Mutations in a nanobody designed against a glyoxalase family protein

The target is a glyoxalase/bleomycin resistance/extradiol dioxygenase family protein.

Target sequence: MNIAHVALWTRSLDAQVQFWETVFGGRSNDRYVSKNRPGFKSHFITLDDGPTIELMTLPGLPSAPSHPEFVGWAHIAINVGSKAQVDSMAAQAQASGSLLSAPRMTGDGFYEAVIADPDGNRIELVGA

Starting nanobody (VHH), numbered sequentially rather than by an antibody scheme: EVQLVESGGGLVQTGGSLRLSCTASGSISSIFLMGWYRQVPGTQYELVAGIFSKGLAFYEDSVKGRFTISRDNAKNTLYLQMNSLKPEDTGMYYCAGLDRETYKRSWGQGTQVTVSS

Predicted complex (target, then binder):
Amino acid sequence: MNIAHVALWTRSLDAQVQFWETVFGGRSNDRYVSKNRPGFKSHFITLDDGPTIELMTLPGLPSAPSHPEFVGWAHIAINVGSKAQVDSMAAQAQASGSLLSAPRMTGDGFYEAVIADPDGNRIELVGA
Amino acid sequence: EVQLVESGGGLVQTGGSLRLSCTASGSISSIFLMGWYRQVPGTQYELVAGIFSKGLAFYEDSVKGRFTISRDNAKNTLYLQMNSLKPEDTGMYYCAGLDRETYKRSWGQGTQVTVSS
Repeated sequence: MNIAHVALWTRSLDAQVQFWETVFGGRSNDRYVSKNRPGFKSHFITLDDGPTIELMTLPGLPSAPSHPEFVGWAHIAINVGSKAQVDSMAAQAQASGSLLSAPRMTGDGFYEAVIADPDGNRIELVGA
Repeated sequence: EVQLVESGGGLVQTGGSLRLSCTASGSISSIFLMGWYRQVPGTQYELVAGIFSKGLAFYEDSVKGRFTISRDNAKNTLYLQMNSLKPEDTGMYYCAGLDRETYKRSWGQGTQVTVSS
């Protein structure tokens, strides 16, 4: 078995689609507009490999908790293929102000950086 | 805790321009993500434009090419330049910021923009 997709709620659906296309080279399907759930809209983002990313919006979404750690799913990690790619993407995020943690080797053996998406969610970039 | 106060809203004719300002009560250097949201009557809050601390901006599709977001960290101020305004742009506009360390979201009280035909 494998993960088919991971999903996030956003108030920034257009910005999220643009972010995944621009930063990760993802490909979006056409916007889905639900007939059964008024105001629900979504996109699926396909990357080269792994699960798709489902981006969803709905009227009246509450804000995320005002704490960096809370009970629930914490982050998504994207394998970007190499340490060099981690460095390159982290440099672009540094220049924009979206870099949350500079590239480093973790104690458990991963080369990673952390960037923010348009909603401020943490995304780990993992190489090698 | 940083407080955000919006200004610059008002009544404007179709095709006109407005510049919204959002002034913070303190330094915005730790606020890595700021944005303008709007609520059009009968609709949900949606992002209009957002900006990271070093100037990478992103926009709702309906405002691209017409609106420009910018921030001046030295003046602790966020701006939204709105050009070629349409009646569909009418709504209450809110400034928001996300603190890097606390992850606290701060919201302003809103400023009304009304675009007449």

All structures and outcomes described here are computed predictions, and no binding was measured.

The first mutant carries Phe52Tyr in CDR2 and Arg100Lys in CDR3. Phe52 rests against target Gly97, Ser98 and Ala116, while Arg100 contacts target Leu100 and hydrogen-bonds to the backbone there and at Leu99. The result is a predicted gain, and this mutant becomes the parent sequence. Tyr52 stays against target Gly97 and Ser98 and adds hydrogen bonds to the backbone of Ala116 and Asp117. Lys100 keeps the arginine's contacts except the hydrogen bond to target Leu100. The tyrosine hydroxyl probably helps by pairing with backbone groups that phenylalanine cannot satisfy, although neither mutation is tested alone.

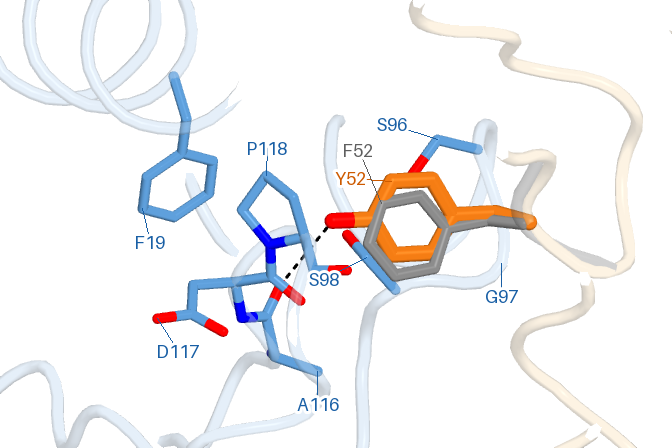
Phe52Tyr near target Ser98, Ala116 and Asp117, with the old side chain in gray, the new one in orange and target residues in blue. Dashes in these pictures mark polar contacts in a single prediction; the discussion ignores those that don't recur across predictions.

The next mutant combines Leu33His, Tyr52Gly, Ser53Pro and Tyr103Trp. Leu33, in CDR1, lies against target Asp119, Tyr52 makes the bonds just described, and Ser53 only grazes target Ser96 and Gly97. Tyr103, in CDR3, meets target Pro68 and bonds to the backbone of Gly120. The predicted loss is large, and the nanobody cannot be placed reliably. Glycine removes both the ring and the hydroxyl at position 52, and proline may distort CDR2, but the four effects cannot be separated.

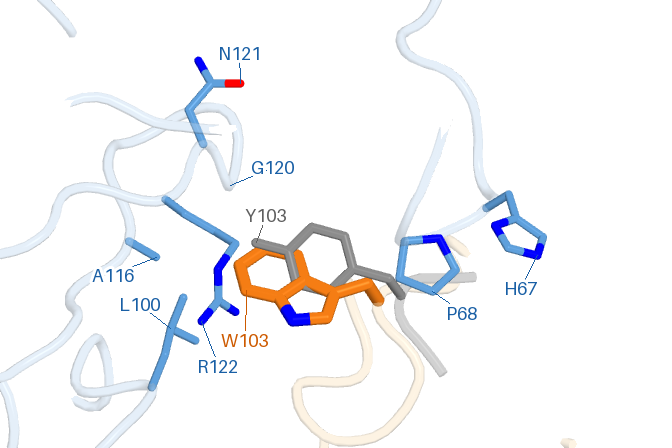
Tyr103Trp with target His67, Pro68, Gly120 and Arg122.

Ser53Arg, Phe58Gln, Tyr59Asn and Arg105Gly are introduced together. In CDR2, Phe58 sits on target Ala15 and Pro118, whereas Ser53 and Tyr59 make only glancing contact. Arg105, in CDR3, hydrogen-bonds to target Ser66 and the backbone of Asp119. This mutant is far inferior by the score. With no dependable pose, the cause is uncertain, though losing an aromatic face at position 58 or crowding position 53 could each contribute.

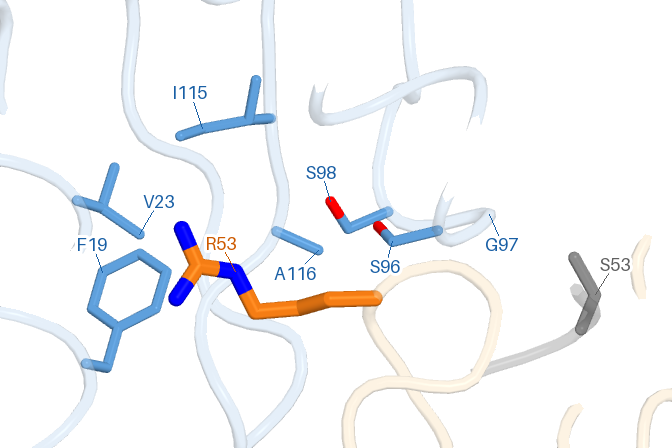
Ser53Arg, laid onto the earlier design's pose, near target Phe19, Ser96, Gly97 and Ser98.

Phe32Val is then paired with Ser53Gly. Phe32, in CDR1, leans on target Leu100 and Ala116, and Ser53 lies at the edge of target Ser96 and Gly97. A large predicted loss follows, again without a well-defined complex. Valine has less reach than phenylalanine and glycine may loosen CDR2, so either could be responsible.

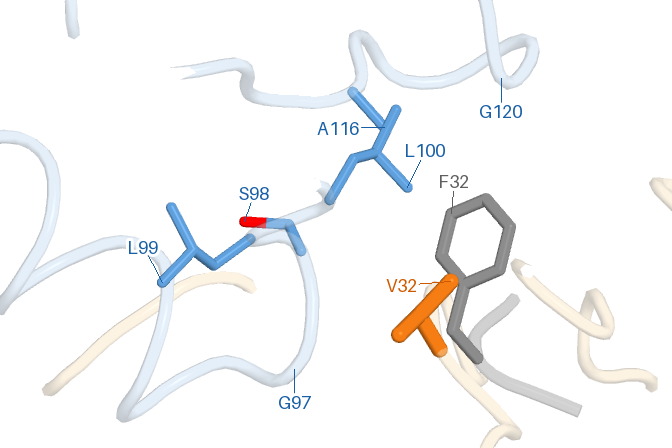
Phe32Val with target Ser98, Leu100, Ala116 and Gly120.

Another mutant carries Leu33Phe, Leu56Met, Tyr103Arg and Arg105Glu. Leu33 touches target Asp119, and Leu56, in CDR2, touches target Ser96. Tyr103 engages target Pro68 and Gly120, and Arg105 bonds to target Ser66 and Asp119. This mutant is superior by the score, and all four mutations enter the parent sequence. Phe33 now rests on target Pro118, Met56 stays on target Ser96, and Glu105 forms a salt bridge with target Arg11 and a hydrogen bond with Ser63. Arg103 lies along target His67, Phe70 and Arg122, despite sharing the last one's charge. Tyr52 keeps its bond to target Ala116 but loses the one to Asp117. An acid facing the target's Arg11 and a ring against its proline are plausible sources of the gain, but neither is isolated.

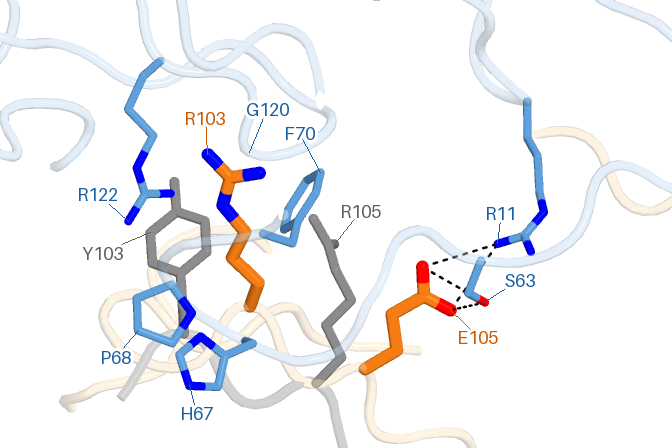
Tyr103Arg and Arg105Glu with target Arg11, Ser63, His67, Phe70 and Arg122.

Tyr52Asn and Leu98Ser are made in this new parent sequence. Here Tyr52 contacts target Phe19, Ser96, Ser98 and Asp117 as well as bonding to Ala116, and Leu98, in CDR3, lies against target Asp119. The mutant shows a large predicted loss and has no reliable placement. Both mutations put small polar side chains in place of larger, more hydrophobic ones, which probably leaves the interface poorly filled.

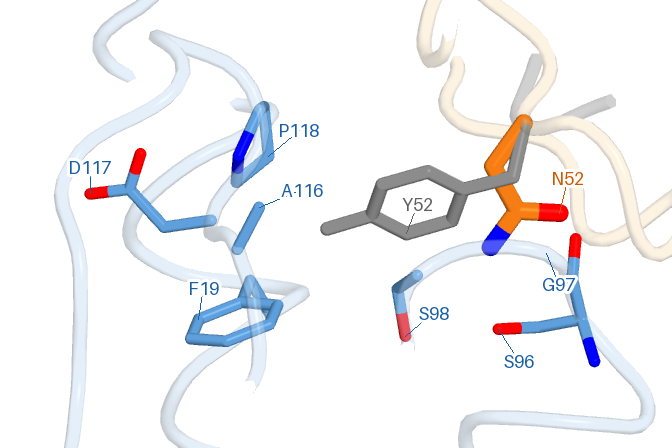
Tyr52Asn, laid onto the earlier design's pose, with target Phe19, Ser96, Ser98, Ala116 and Asp117.

Phe32Val is next combined with Phe58Thr. In the parent sequence, Phe32 touches target Ala116 and Gly120, and Phe58 spans target Pro118 and the helix residues Ala15, Gln18 and Phe19. By the score, the mutant is far inferior. Val32 contacts target Ser98 instead. Thr58 meets target Asp14 and Ala15 and hydrogen-bonds to Gln18, but no longer reaches Phe19 or Pro118. The new bond seems a poor exchange for a ring covering that nonpolar patch.

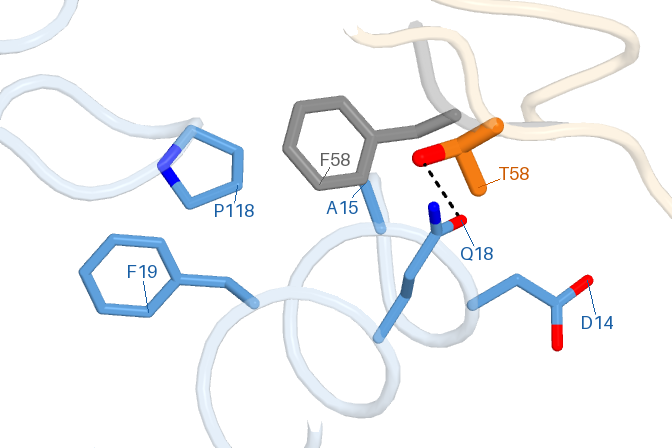
Phe58Thr with target Asp14, Ala15, Gln18, Phe19 and Pro118.

The following mutant joins Phe58Thr to Leu98Val, changing the ring on the target helix and the leucine on target Asp119. It gives a large predicted loss. Val98 preserves the leucine's contact, whereas Thr58 only touches target Asp14 and bonds to Gln18. Binder Phe32 shifts off target Ala116 and Gly120, and framework Leu47 loses its backbone hydrogen bond to target Arg11. Since this mutant and the previous one share Phe58Thr, the missing ring is the likelier cause.

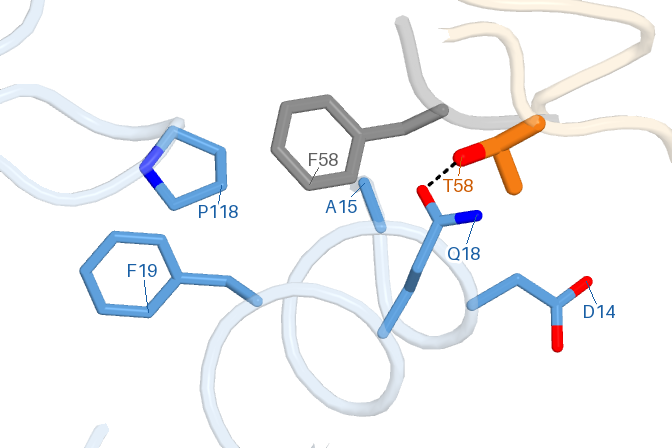
Phe58Thr beside target Asp14, Gln18, Phe19 and Pro118.

Phe33Leu, Ser53His, Tyr59Met and Glu101Val are tested as a set. Phe33 rests on target Pro118, and the backbone of Tyr59 bonds to target Gln18. Ser53 skims target Ser96 and Gly97, and Glu101, in CDR3, skims target Pro68 and Arg122. The set is far inferior by the score. Leu33 still reaches target Pro118 and His53 presses on target Gly97, while Met59 loses the hydrogen bond and Val101 remains peripheral. A bulkier residue at position 53 may displace CDR2, though the other mutations could share responsibility.

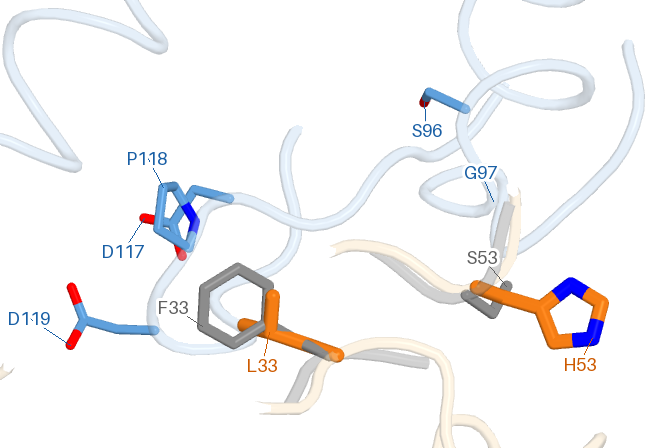
Phe33Leu and Ser53His with target Ser96, Gly97 and Pro118.

Ser53Gly with Leu98Val alters the serine beside target Ser96 and Gly97 and the leucine against target Asp119. The outcome is a large predicted loss. Gly53 hardly reaches the target, and Val98 makes no persistent contact. Nearby, Tyr52 loses target Ser96 and Lys54 loses target Ala95, which suggests that the serine helps to position its CDR2 neighbors.

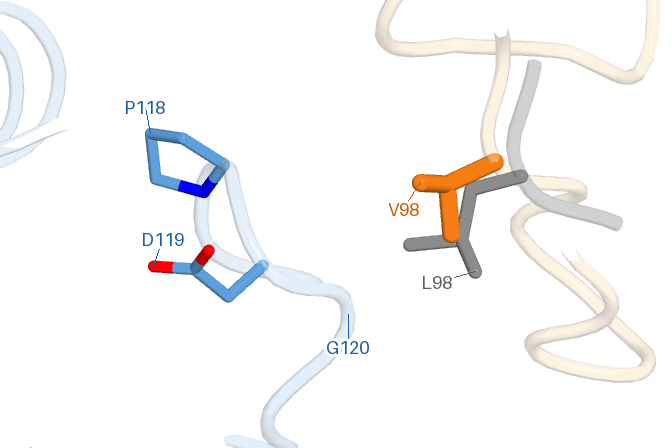
Leu98Val with target Pro118, Asp119 and Gly120.

A further mutant carries Phe32Val, Ser53Gly, Leu98Ile and Glu105Leu. Phe32 contacts target Ala116 and Gly120, Ser53 brushes target Ser96 and Gly97, Leu98 meets target Asp119, and Glu105 pairs with target Arg11 and Ser63. There is a predicted loss, though a less severe one. Val32 moves to target Ser98 and Ile98 holds target Asp119, while Leu105 gives up both polar interactions. The neighbors of Gly53 lose the same contacts as in the previous mutant. These changes could account for a loss, but they do not explain why it is milder.

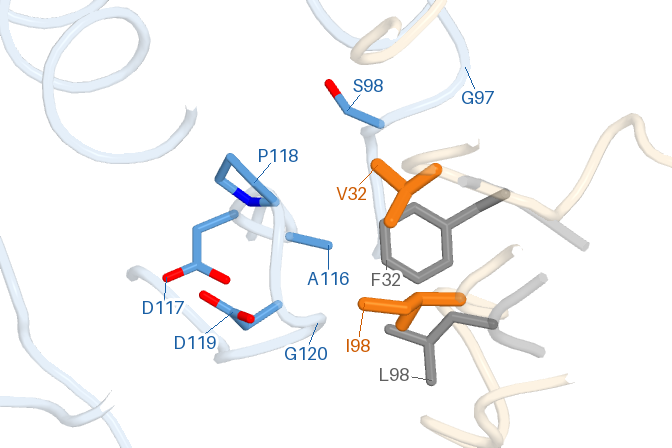
Phe32Val and Leu98Ile with target Ser98, Ala116, Asp119 and Gly120.

Ser30Ile is then paired with Ser53Gly. Ser30, in CDR1, has no lasting target contact, and Ser53 only skirts target Ser96 and Gly97. The pair is far inferior by the score. Neither new residue gains a contact, yet Phe32 loses target Gly120 and Phe33 loses target Pro118. This comes closest to isolating Ser53Gly and suggests that the serine supports the shape of CDR2, although an indirect effect of Ile30 is possible.

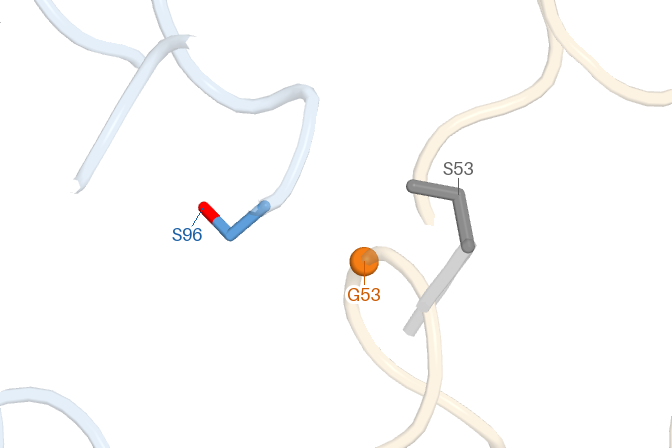
Ser53Gly beside target Ser96, with the old binder laid onto the new pose.

Phe32Val and Leu98Val are now combined, shortening the side chain on target Ala116 and Gly120 and the one on target Asp119. The score is essentially unchanged, and the parent sequence is retained. Val32 keeps target Ala116, and Val98 touches target Asp119 and Gly120. Tolerance of both valines points to their partners, Ser53Gly and Phe58Thr, as the likelier causes of the earlier losses. The bond between binder Leu47 and target Arg11 disappears here too, so its absence alone is unlikely to explain those results.

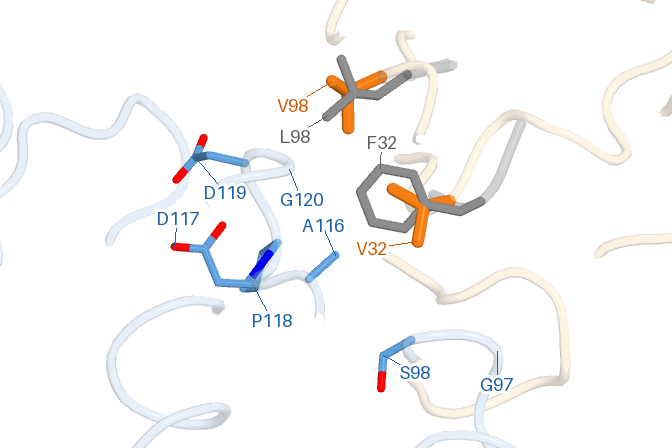
Phe32Val and Leu98Val with target Ala116, Asp119 and Gly120.

Ser53Gly and Phe58Thr are made together, replacing the serine near target Ser96 and Gly97 and the ring on target Ala15, Gln18, Phe19 and Pro118. A large loss is predicted. Gly53 stays at the margin, and Thr58 again bonds to target Gln18 without reaching Phe19 or Pro118. Tyr52 loses target Ser96 and Lys54 loses target Gly97, consistent with a less well seated CDR2.

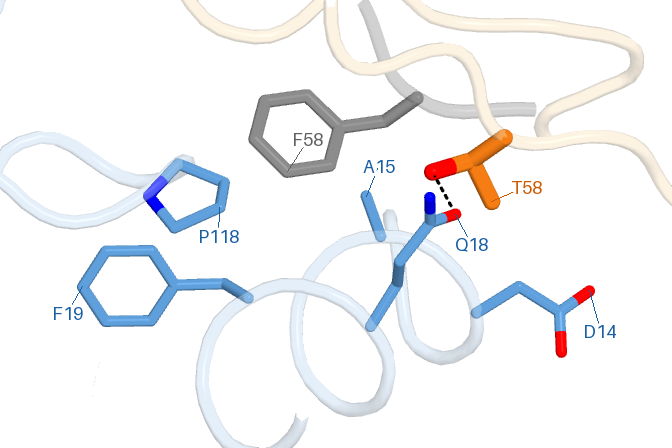
Phe58Thr near target Ala15, Gln18, Phe19 and Pro118.

Another mutant combines Tyr52Met, Met56Ile, Tyr59Leu and Leu98Ser. Tyr52 lies among target Phe19, Ser96, Ser98 and Asp117 and bonds to Ala116. Met56 touches target Ser96, Tyr59 bonds to target Gln18, and Leu98 meets target Asp119. The mutant is far inferior by the score, and its position on the target is unresolved. Methionine lacks the tyrosine's ring and hydroxyl, but Leu98Ser again accompanies the change at position 52, so either may be the main cause.

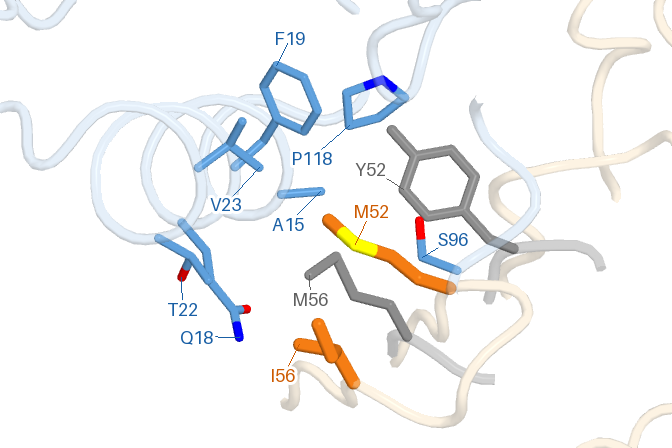
Tyr52Met and Met56Ile with target Gln18, Phe19, Ser96 and Pro118.

The best design is therefore the fifth mutant, which differs from the starting nanobody by Leu33Phe, Phe52Tyr, Leu56Met, Arg100Lys, Tyr103Arg and Arg105Glu. It is far superior to the start by the score, and its interface is predicted with confidence.

Final sequence: EVQLVESGGGLVQTGGSLRLSCTASGSISSIFFMGWYRQVPGTQYELVAGIYSKGMAFYEDSVKGRFTISRDNAKNTLYLQMNSLKPEDTGMYYCAGLDKETRKESWGQGTQVTVSS

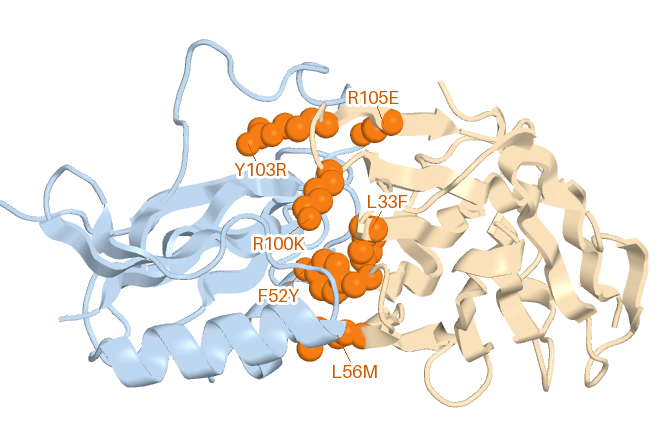
The final complex, with the target in pale blue, the binder in pale orange and side chains that differ from the start as orange spheres.

Against this target, the predictions favor an interface built around CDR2. They favor tyrosine at binder position 52, bonded to the backbone of target Ala116, and phenylalanine at 58, covering target Ala15, Gln18, Phe19 and Pro118. Serine is preferred at 53, next to the backbone bond from binder Lys54 to target Ser96. Positions 32 and 98 suit hydrophobic side chains, and valine is tolerated at both together. Binder Phe33 on target Pro118, Met56 on target Ser96, Arg103 along target His67 and Phe70, and Glu105 opposite target Arg11 are favored as a group. The predictions argue against removing the ring at 52 or 58, placing serine at 98, or replacing Ser53, although these changes appear only in combinations. Ser53 scarcely contacts the target, yet every mutant with glycine, proline, histidine or arginine there shows a predicted loss.